# Designing a minibinder against a phage DprA-like protein

The target is DprA-like DNA processing chain A, from unclassified Caudoviricetes.

Target sequence: MTRVLVTGGRHYEDEQRVILELAKFVARYGETLIVIHGDCPTGADRFANTFCETFKVPMLKWPAKWDQFGKSAGYRRNAHMLKYGQPTHGLVFPGGEGTAHMRKLMEDDGDIDVCVIP

Starting binder sequence: MRETLARVRRRLEEDPNLTREQLEQIILTLADVLFRLPTDPEAVEGMTPAEEAEISAEARRLMRIAVDRLD

Predicted complex (target, then binder):
Amino acid sequence: MTRVLVTGGRHYEDEQRVILELAKFVARYGETLIVIHGDCPTGADRFANTFCETFKVPMLKWPAKWDQFGKSAGYRRNAHMLKYGQPTHGLVFPGGEGTAHMRKLMEDDGDIDVCVIP
Amino acid sequence: MRETLARVRRRLEEDPNLTREQLEQIILTLADVLFRLPTDPEAVEGMTPAEEAEISAEARRLMRIAVDRLD
């Protein structure tokens, strides 16, 4: 089963690039594909969410608990996505500190095929 | 929509020299069709649910062909 974790900045604007990259995963992995993302209402997460709703790809959404953990909620959510989502692949779109944190977690894991989009 | 899909199908079937950039544009065109079916009442005006399903299935089939050629 293929589980691709999408991460990227909340200000990332290139929806066409997100569509193209996720379409490649759908074509390659088909019915076994699941998309994991942080459920941010903007940026790469929003574009991935819209793609999966349109193309009927199963999703695992991991919103940050800002009310409970404040400014550390994003980093905690990233750790949970790795631990419980168990991604097999990573798609990293341009972003800030949270994106860099998620990328490092996946790269340090050693068993995740991480694709960084410039 | 039907004419768009027919044109895309012909390009994929008959043009072995489509560039990566052209294939990407085909994928985006097909994605637009799939986005508009449930969201644009003017685009589906006069279509039955069966016709919408046929267009959706053909767009997904062509998208897979285009993506496979990117690889």
């Amino acid at each position: 089963m293929t589980r691709v974790l999408v991460t990227g900045g909340r200000h990332y604007e290139d929806e066409q690039r997100v569509i193209l990259e996720l379409a490649k995963f759908v074509a390659r992995y088909g019915e076994t594909l699941i998309v994991i993302h942080g459920d941010c209402p903007t940026g790469a997460d929003r574009f991935a969410n819209t793609f999966c709703e349109t193309f009927k790809v199963p999703m695992l959404k991991w919103p940050a608990k800002w009310d409970q953990f404040g400014k550390s909620a994003g980093y905690r959510r990233n750790a949970h996505m790795l631990k419980y989502g168990q991604p097999t692949h990573g798609l990293v779109f341009p972003g800030g500190e949270g994106t860099a944190h998620m990328r490092k977690l996946m790269e340090d894991d050693g068993d995740i095929d991480v694709c960084v989009i410039p | 929509m039907r004419e768009t899909l027919a044109r895309v199908r012909r390009r994929l079937e008959e043009d072995p020299n489509l560039t990566r950039e052209q294939l990407e544009q085909i994928i985006l065109t097909l994605a637009d069709v799939l986005f508009r079916l449930p969201t644009d009442p003017e685009a589906v005006e006069g279509m039955t649910p069966a016709e919408e399903a046929e267009i959706s299935a053909e767009a997904r089939r062509l998208m897979r062909i285009a993506v496979d050629r990117l690889d």

All structures and effects on binding described here are computed, and none has been tested in an experiment.

## The binder's helices and the target's nonpolar surface

Q: What happens with L28G in the binder's second helix and D40P in a loop?

A: Predicted binding is greatly reduced. In the starting design, our reference for now, Leu28 rests against the target's Gln16, Ile19 and Leu20, while Asp40 makes no lasting contact. The mutant cannot be placed reliably. Losing the leucine side chain is a plausible cause, but this step does not separate the mutations.

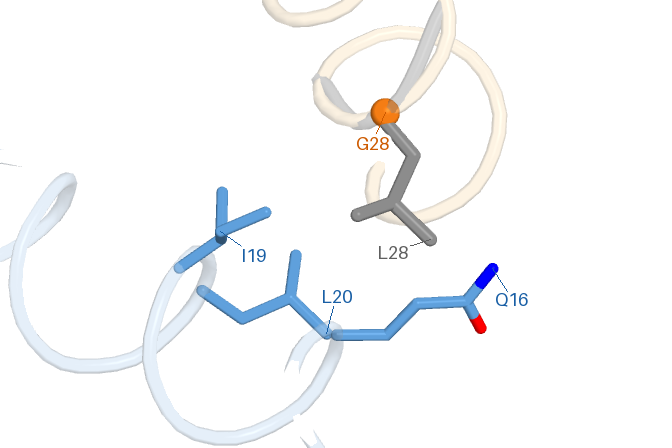
L28G, laid onto the reference pose near Gln16, Ile19 and Leu20, with the old side chain gray, the new one orange and target residues blue. Only one of the repeated predictions is pictured each time, with dashes for its possible hydrogen bonds; the text follows the consensus of the predictions, so the two can differ.

Q: How does V67M, in the third helix, fare?

A: It ranks far lower. Val67 sits against the target's Ala23, Lys24 and Ala27, and with methionine the binding pose becomes uncertain. A compact side chain may suit this shallow, alanine-lined surface better than a long one.

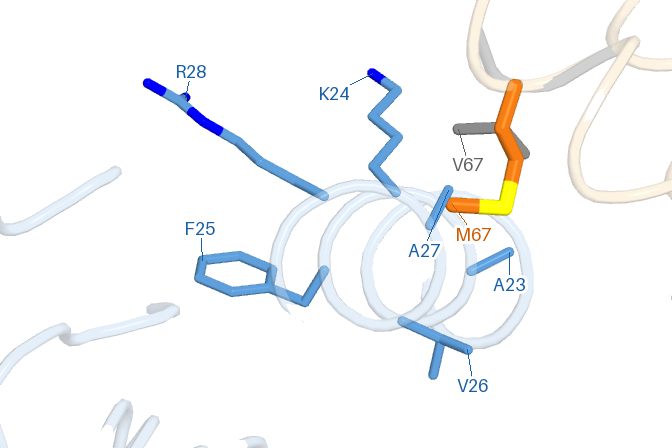
V67M, laid onto the reference pose near the target's Ala23, Lys24, Ala27 and Arg28.

Q: What does F35P do in the second helix?

A: Predicted binding is essentially unchanged, so the reference stays. Proline gives up Phe35's contacts with the target's Ile19 and Thr54, and the binder shifts. Its Ala31 now meets Ile19, Leu34 moves from Phe55 to Thr54, and Ser56 hydrogen-bonds to Thr54's backbone. Binder Glu24 loses its salt bridge to target Arg17, but binder Arg20 escapes the like charge of target Lys24. These gains and losses may cancel.

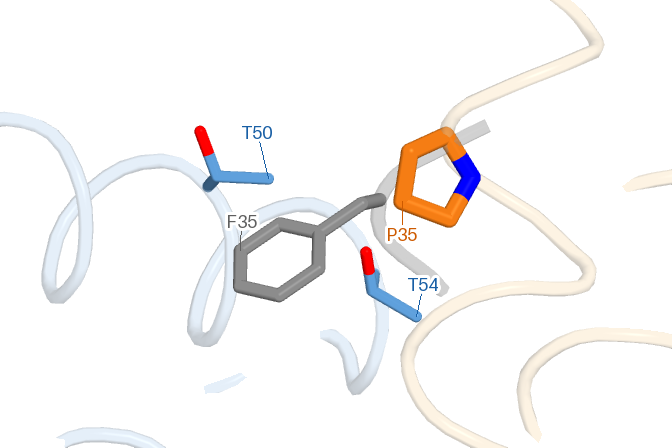
F35P near the target's Thr50 and Thr54, with the old binder laid onto the new pose.

Q: What about L28M?

A: This mutation is predicted to weaken binding sharply. Methionine is as nonpolar as leucine, yet the packing against the target's Gln16, Ile19 and Leu20 gives way to an unreliable pose. Leucine's branched shape probably matters.

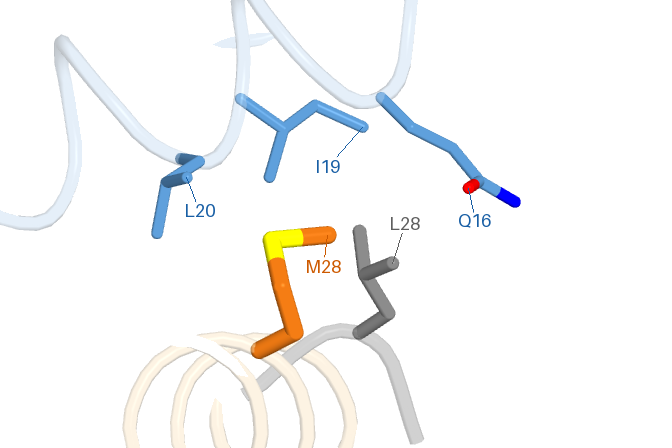
L28M beside the target's Gln16, Ile19 and Leu20.

Q: How does R69M in the third helix compare?

A: It ranks about level with the reference and is not kept. Neither side chain touches the target consistently, which probably explains why removing the charge matters so little.

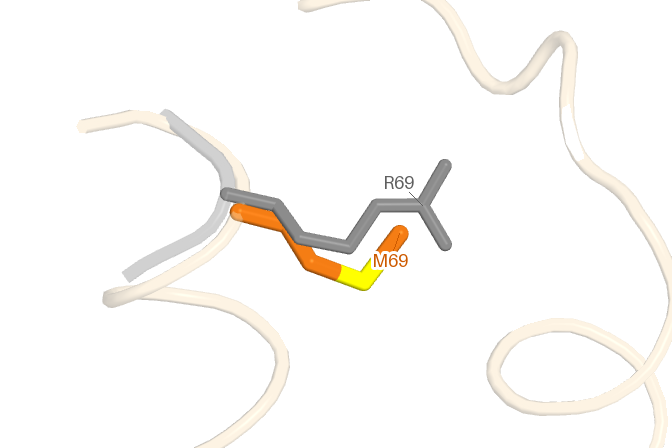
R69M, with no target residue near enough to be drawn.

Q: What is the effect of L28S?

A: Predicted binding is much weaker, and the binder finds no dependable pose. Small, polar serine presumably cannot cover the target's Ile19 and Leu20 as leucine does.

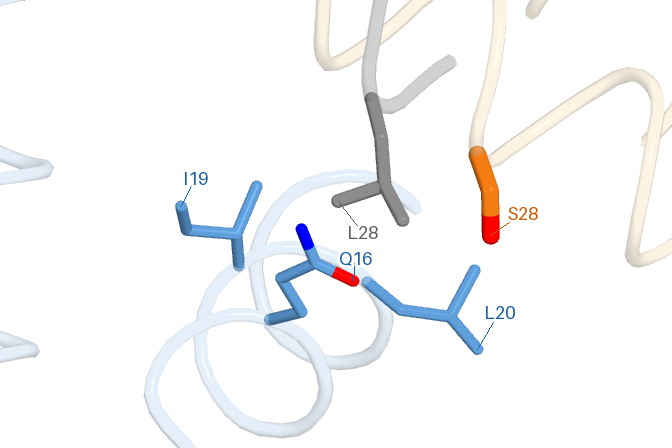
L28S beside the target's Gln16, Ile19 and Leu20.

Q: And L28W together with F35N?

A: The pair ranks far lower, with its placement in doubt. It replaces two nonpolar residues that share the target's Ile19, one with a bulky ring system and the other with a polar amide. Either could be responsible, though the result fits a need for leucine's particular shape at position 28.

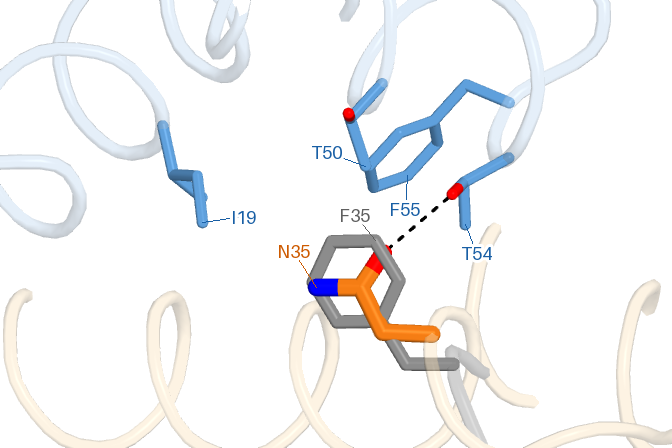
F35N near the target's Ile19, Thr50, Thr54 and Phe55.

## The interface around target Lys24 and Phe55

Q: What does L70Y do at the end of the third helix?

A: It is predicted to impair binding. Leu70 only grazes the target's Lys24, yet tyrosine leaves the pose uncertain. So light a contact does not explain the loss.

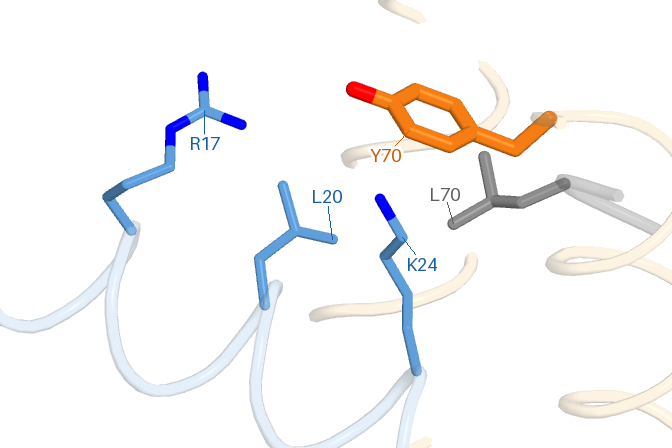
L70Y near the target's Arg17, Leu20 and Lys24.

Q: How do A31V, F35V and D68K fare together?

A: Predicted binding is improved, and this design becomes the reference. Ala31 only brushed the target's Ile19 and Phe55, whereas the larger Val31 settles against both. Val35 keeps the contact with Thr54 and trades Ile19 for Phe55. Asp68's faint contact with target Ala27 disappears with lysine.

Elsewhere, binder Arg64 reaches Ala27 and binder Asp71 forms a salt bridge with target Arg28. The valines may fit more snugly around the Phe55 ring, but no single mutation can be credited.

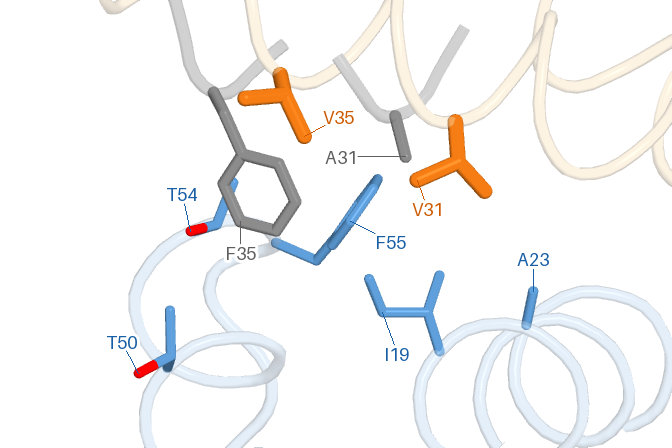
A31V and F35V near the target's Ile19, Thr54 and Phe55.

Q: What follows from combining I27V, L34F and R64Q?

A: Predicted binding is strongly reduced. In the reference, Ile27 lies against the target's Leu20, Leu34 against Phe55 and Arg64 against Ala27. With the first shortened, the second enlarged and the third neutralized, no trustworthy pose emerges, and the blame cannot be apportioned.

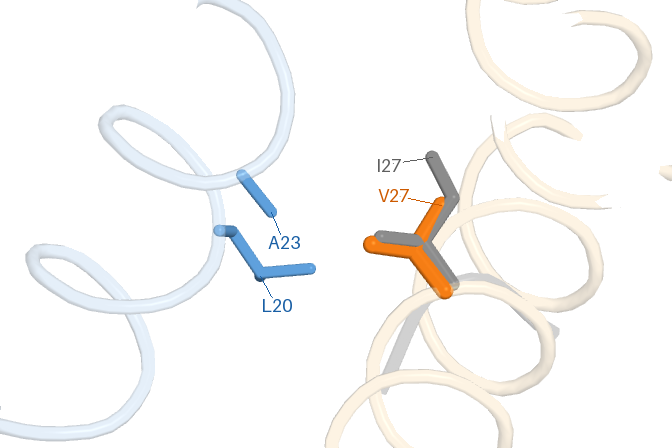
I27V near the target's Leu20 and Ala23.

Q: What about E24D in the second helix?

A: It is predicted to strengthen binding greatly and becomes the new reference. Aspartate has glutamate's charge but is one carbon shorter. It keeps the contact with target Leu20 while its salt bridge switches from Arg17 to Lys24.

The binder's Ile27 also gains contact with that lysine, and binder Arg20 no longer sits close to it. The shorter acid seems to turn a site of repulsion into one of attraction.

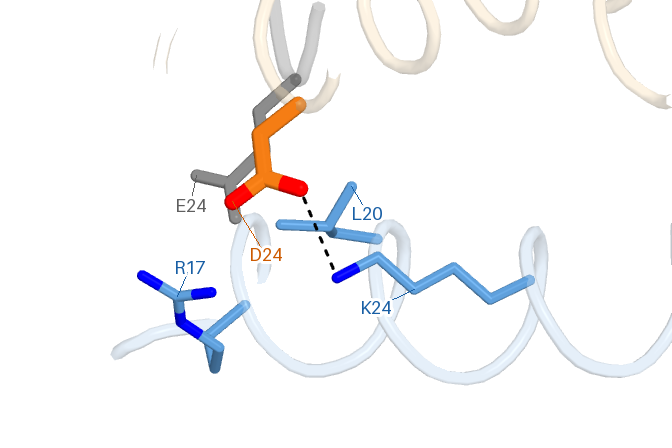
E24D among the target's Arg17, Leu20 and Lys24.

## The third helix and target Ala27

Q: How does V67I compare?

A: It ranks far below the reference. Val67 now nestles against the target's Lys24, Ala27 and Arg28. Isoleucine adds just one carbon, yet the binder can no longer be placed with confidence, suggesting very little spare room.

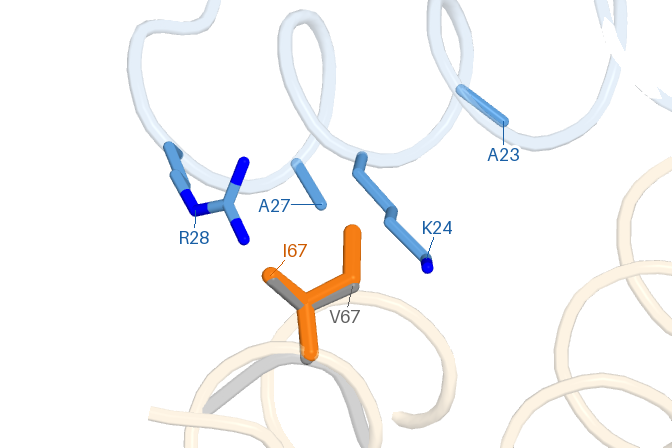
V67I, laid onto the reference pose near the target's Ala23, Lys24, Ala27 and Arg28.

Q: And V67L?

A: Predicted binding is again much weaker, with an unreliable pose. Leucine branches farther from the backbone than valine does. Since methionine, isoleucine and leucine are all larger than valine, size is the likeliest common cause.

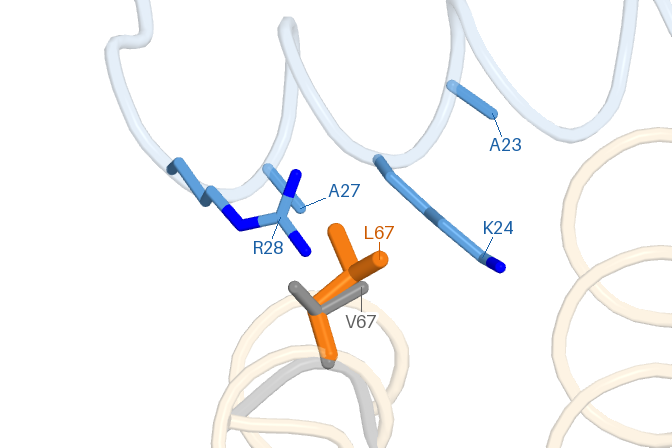
V67L, laid onto the reference pose near the target's Ala23, Lys24, Ala27 and Arg28.

Q: What does M63L do?

A: It ranks lower. Met63 skims the target's Ala23 and Ala27, while leucine makes firmer contact with Ala27. The contacts do not account for the drop, a reminder that closer packing need not improve a design.

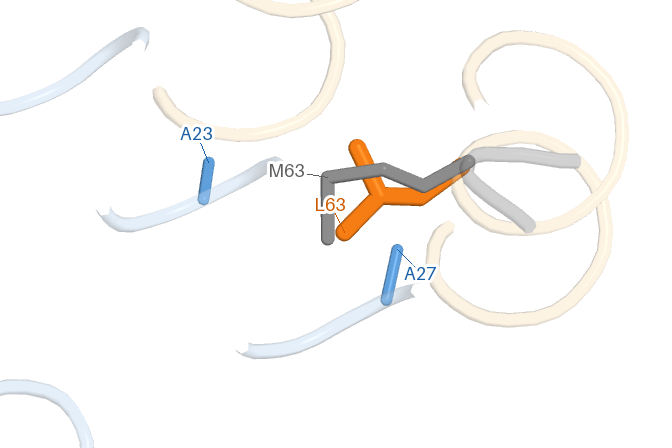
M63L near the target's Ala23 and Ala27.

## The patch around target Thr54 and Phe55

Q: What happens with V31Y and R64Y?

A: Together they are predicted to impair binding severely. Where Val31 rests on the target's Phe55, tyrosine spreads across Ile19, Phe51, Thr54 and Phe55. Tyr64 loses the arginine's contact with Ala27.

The binder shifts, and although Leu28 picks up Ile19, both the Asp24 salt bridge and the Ile27 contact with target Lys24 are lost, as is Val35's contact with Phe55. The large ring at position 31 may pry the helix out of place, but neither mutation is tested alone.

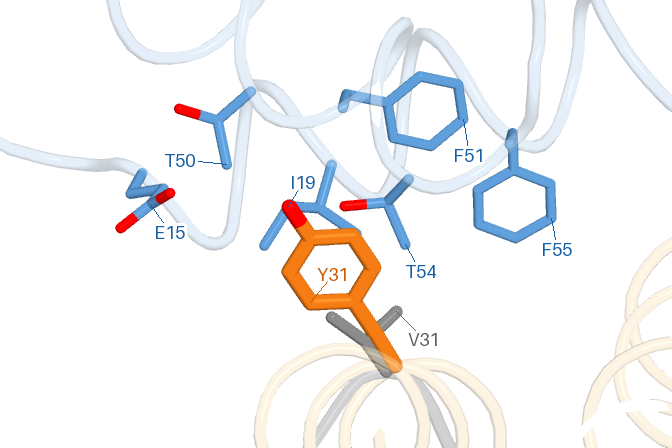
V31Y near the target's Ile19, Phe51, Thr54 and Phe55, with the old binder laid onto the new pose.

Q: How do V35K and P38A fare?

A: Predicted binding is stronger, and both mutations are kept. Like valine, Lys35 lies against the target's Phe55, presumably using the nonpolar stem of its side chain. Ala38 lightly touches Thr54, where proline had no lasting contact, while binder Leu28 lets go of Gln16. Alanine generally suits a helix better than proline, which may help, but these small contact changes do not reveal which mutation matters.

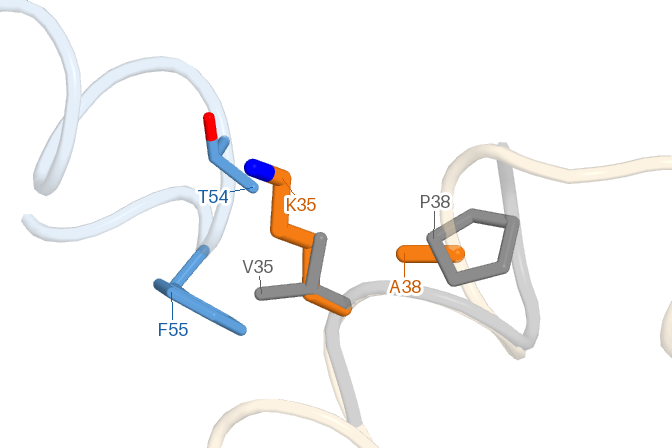
V35K and P38A near the target's Thr54 and Phe55.

## What this target wants from a binder

That design is the best overall. It carries E24D, A31V, F35K, P38A and D68K, ranks far higher than the start and has a confidently predicted interface.

Final binder sequence: MRETLARVRRRLEEDPNLTREQLDQIILTLVDVLKRLATDPEAVEGMTPAEEAEISAEARRLMRIAVKRLD

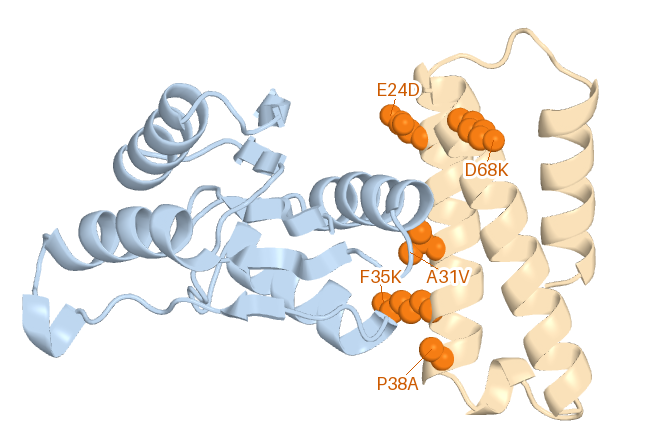
The final complex, with the target pale blue, the binder pale orange and side chains that differ from the start as orange spheres.

The predictions favor modest nonpolar side chains along the binder's second helix: Ile27 against the target's Leu20 and Lys24, Leu28 against Leu20, and Val31 against Ile19 and Phe55. Position 35 is more forgiving, with valine or lysine able to lie on Phe55.

On the third helix, they favor a compact Val67 against the target's Lys24, Ala27 and Arg28, flanked by Arg64 on Ala27 and Leu70 on Lys24. Acids answer the target's positive charges, with the short Asp24 pairing with Lys24 and Asp71 with Arg28.

The predictions argue against enlarging Val67, replacing Leu28, or putting leucine at position 63 or tyrosine at 70. Tyrosine at 31 is also suspect, though tried only in combination. On this surface, modeled binding appears to depend more on exact fit and well-placed charge than on added bulk.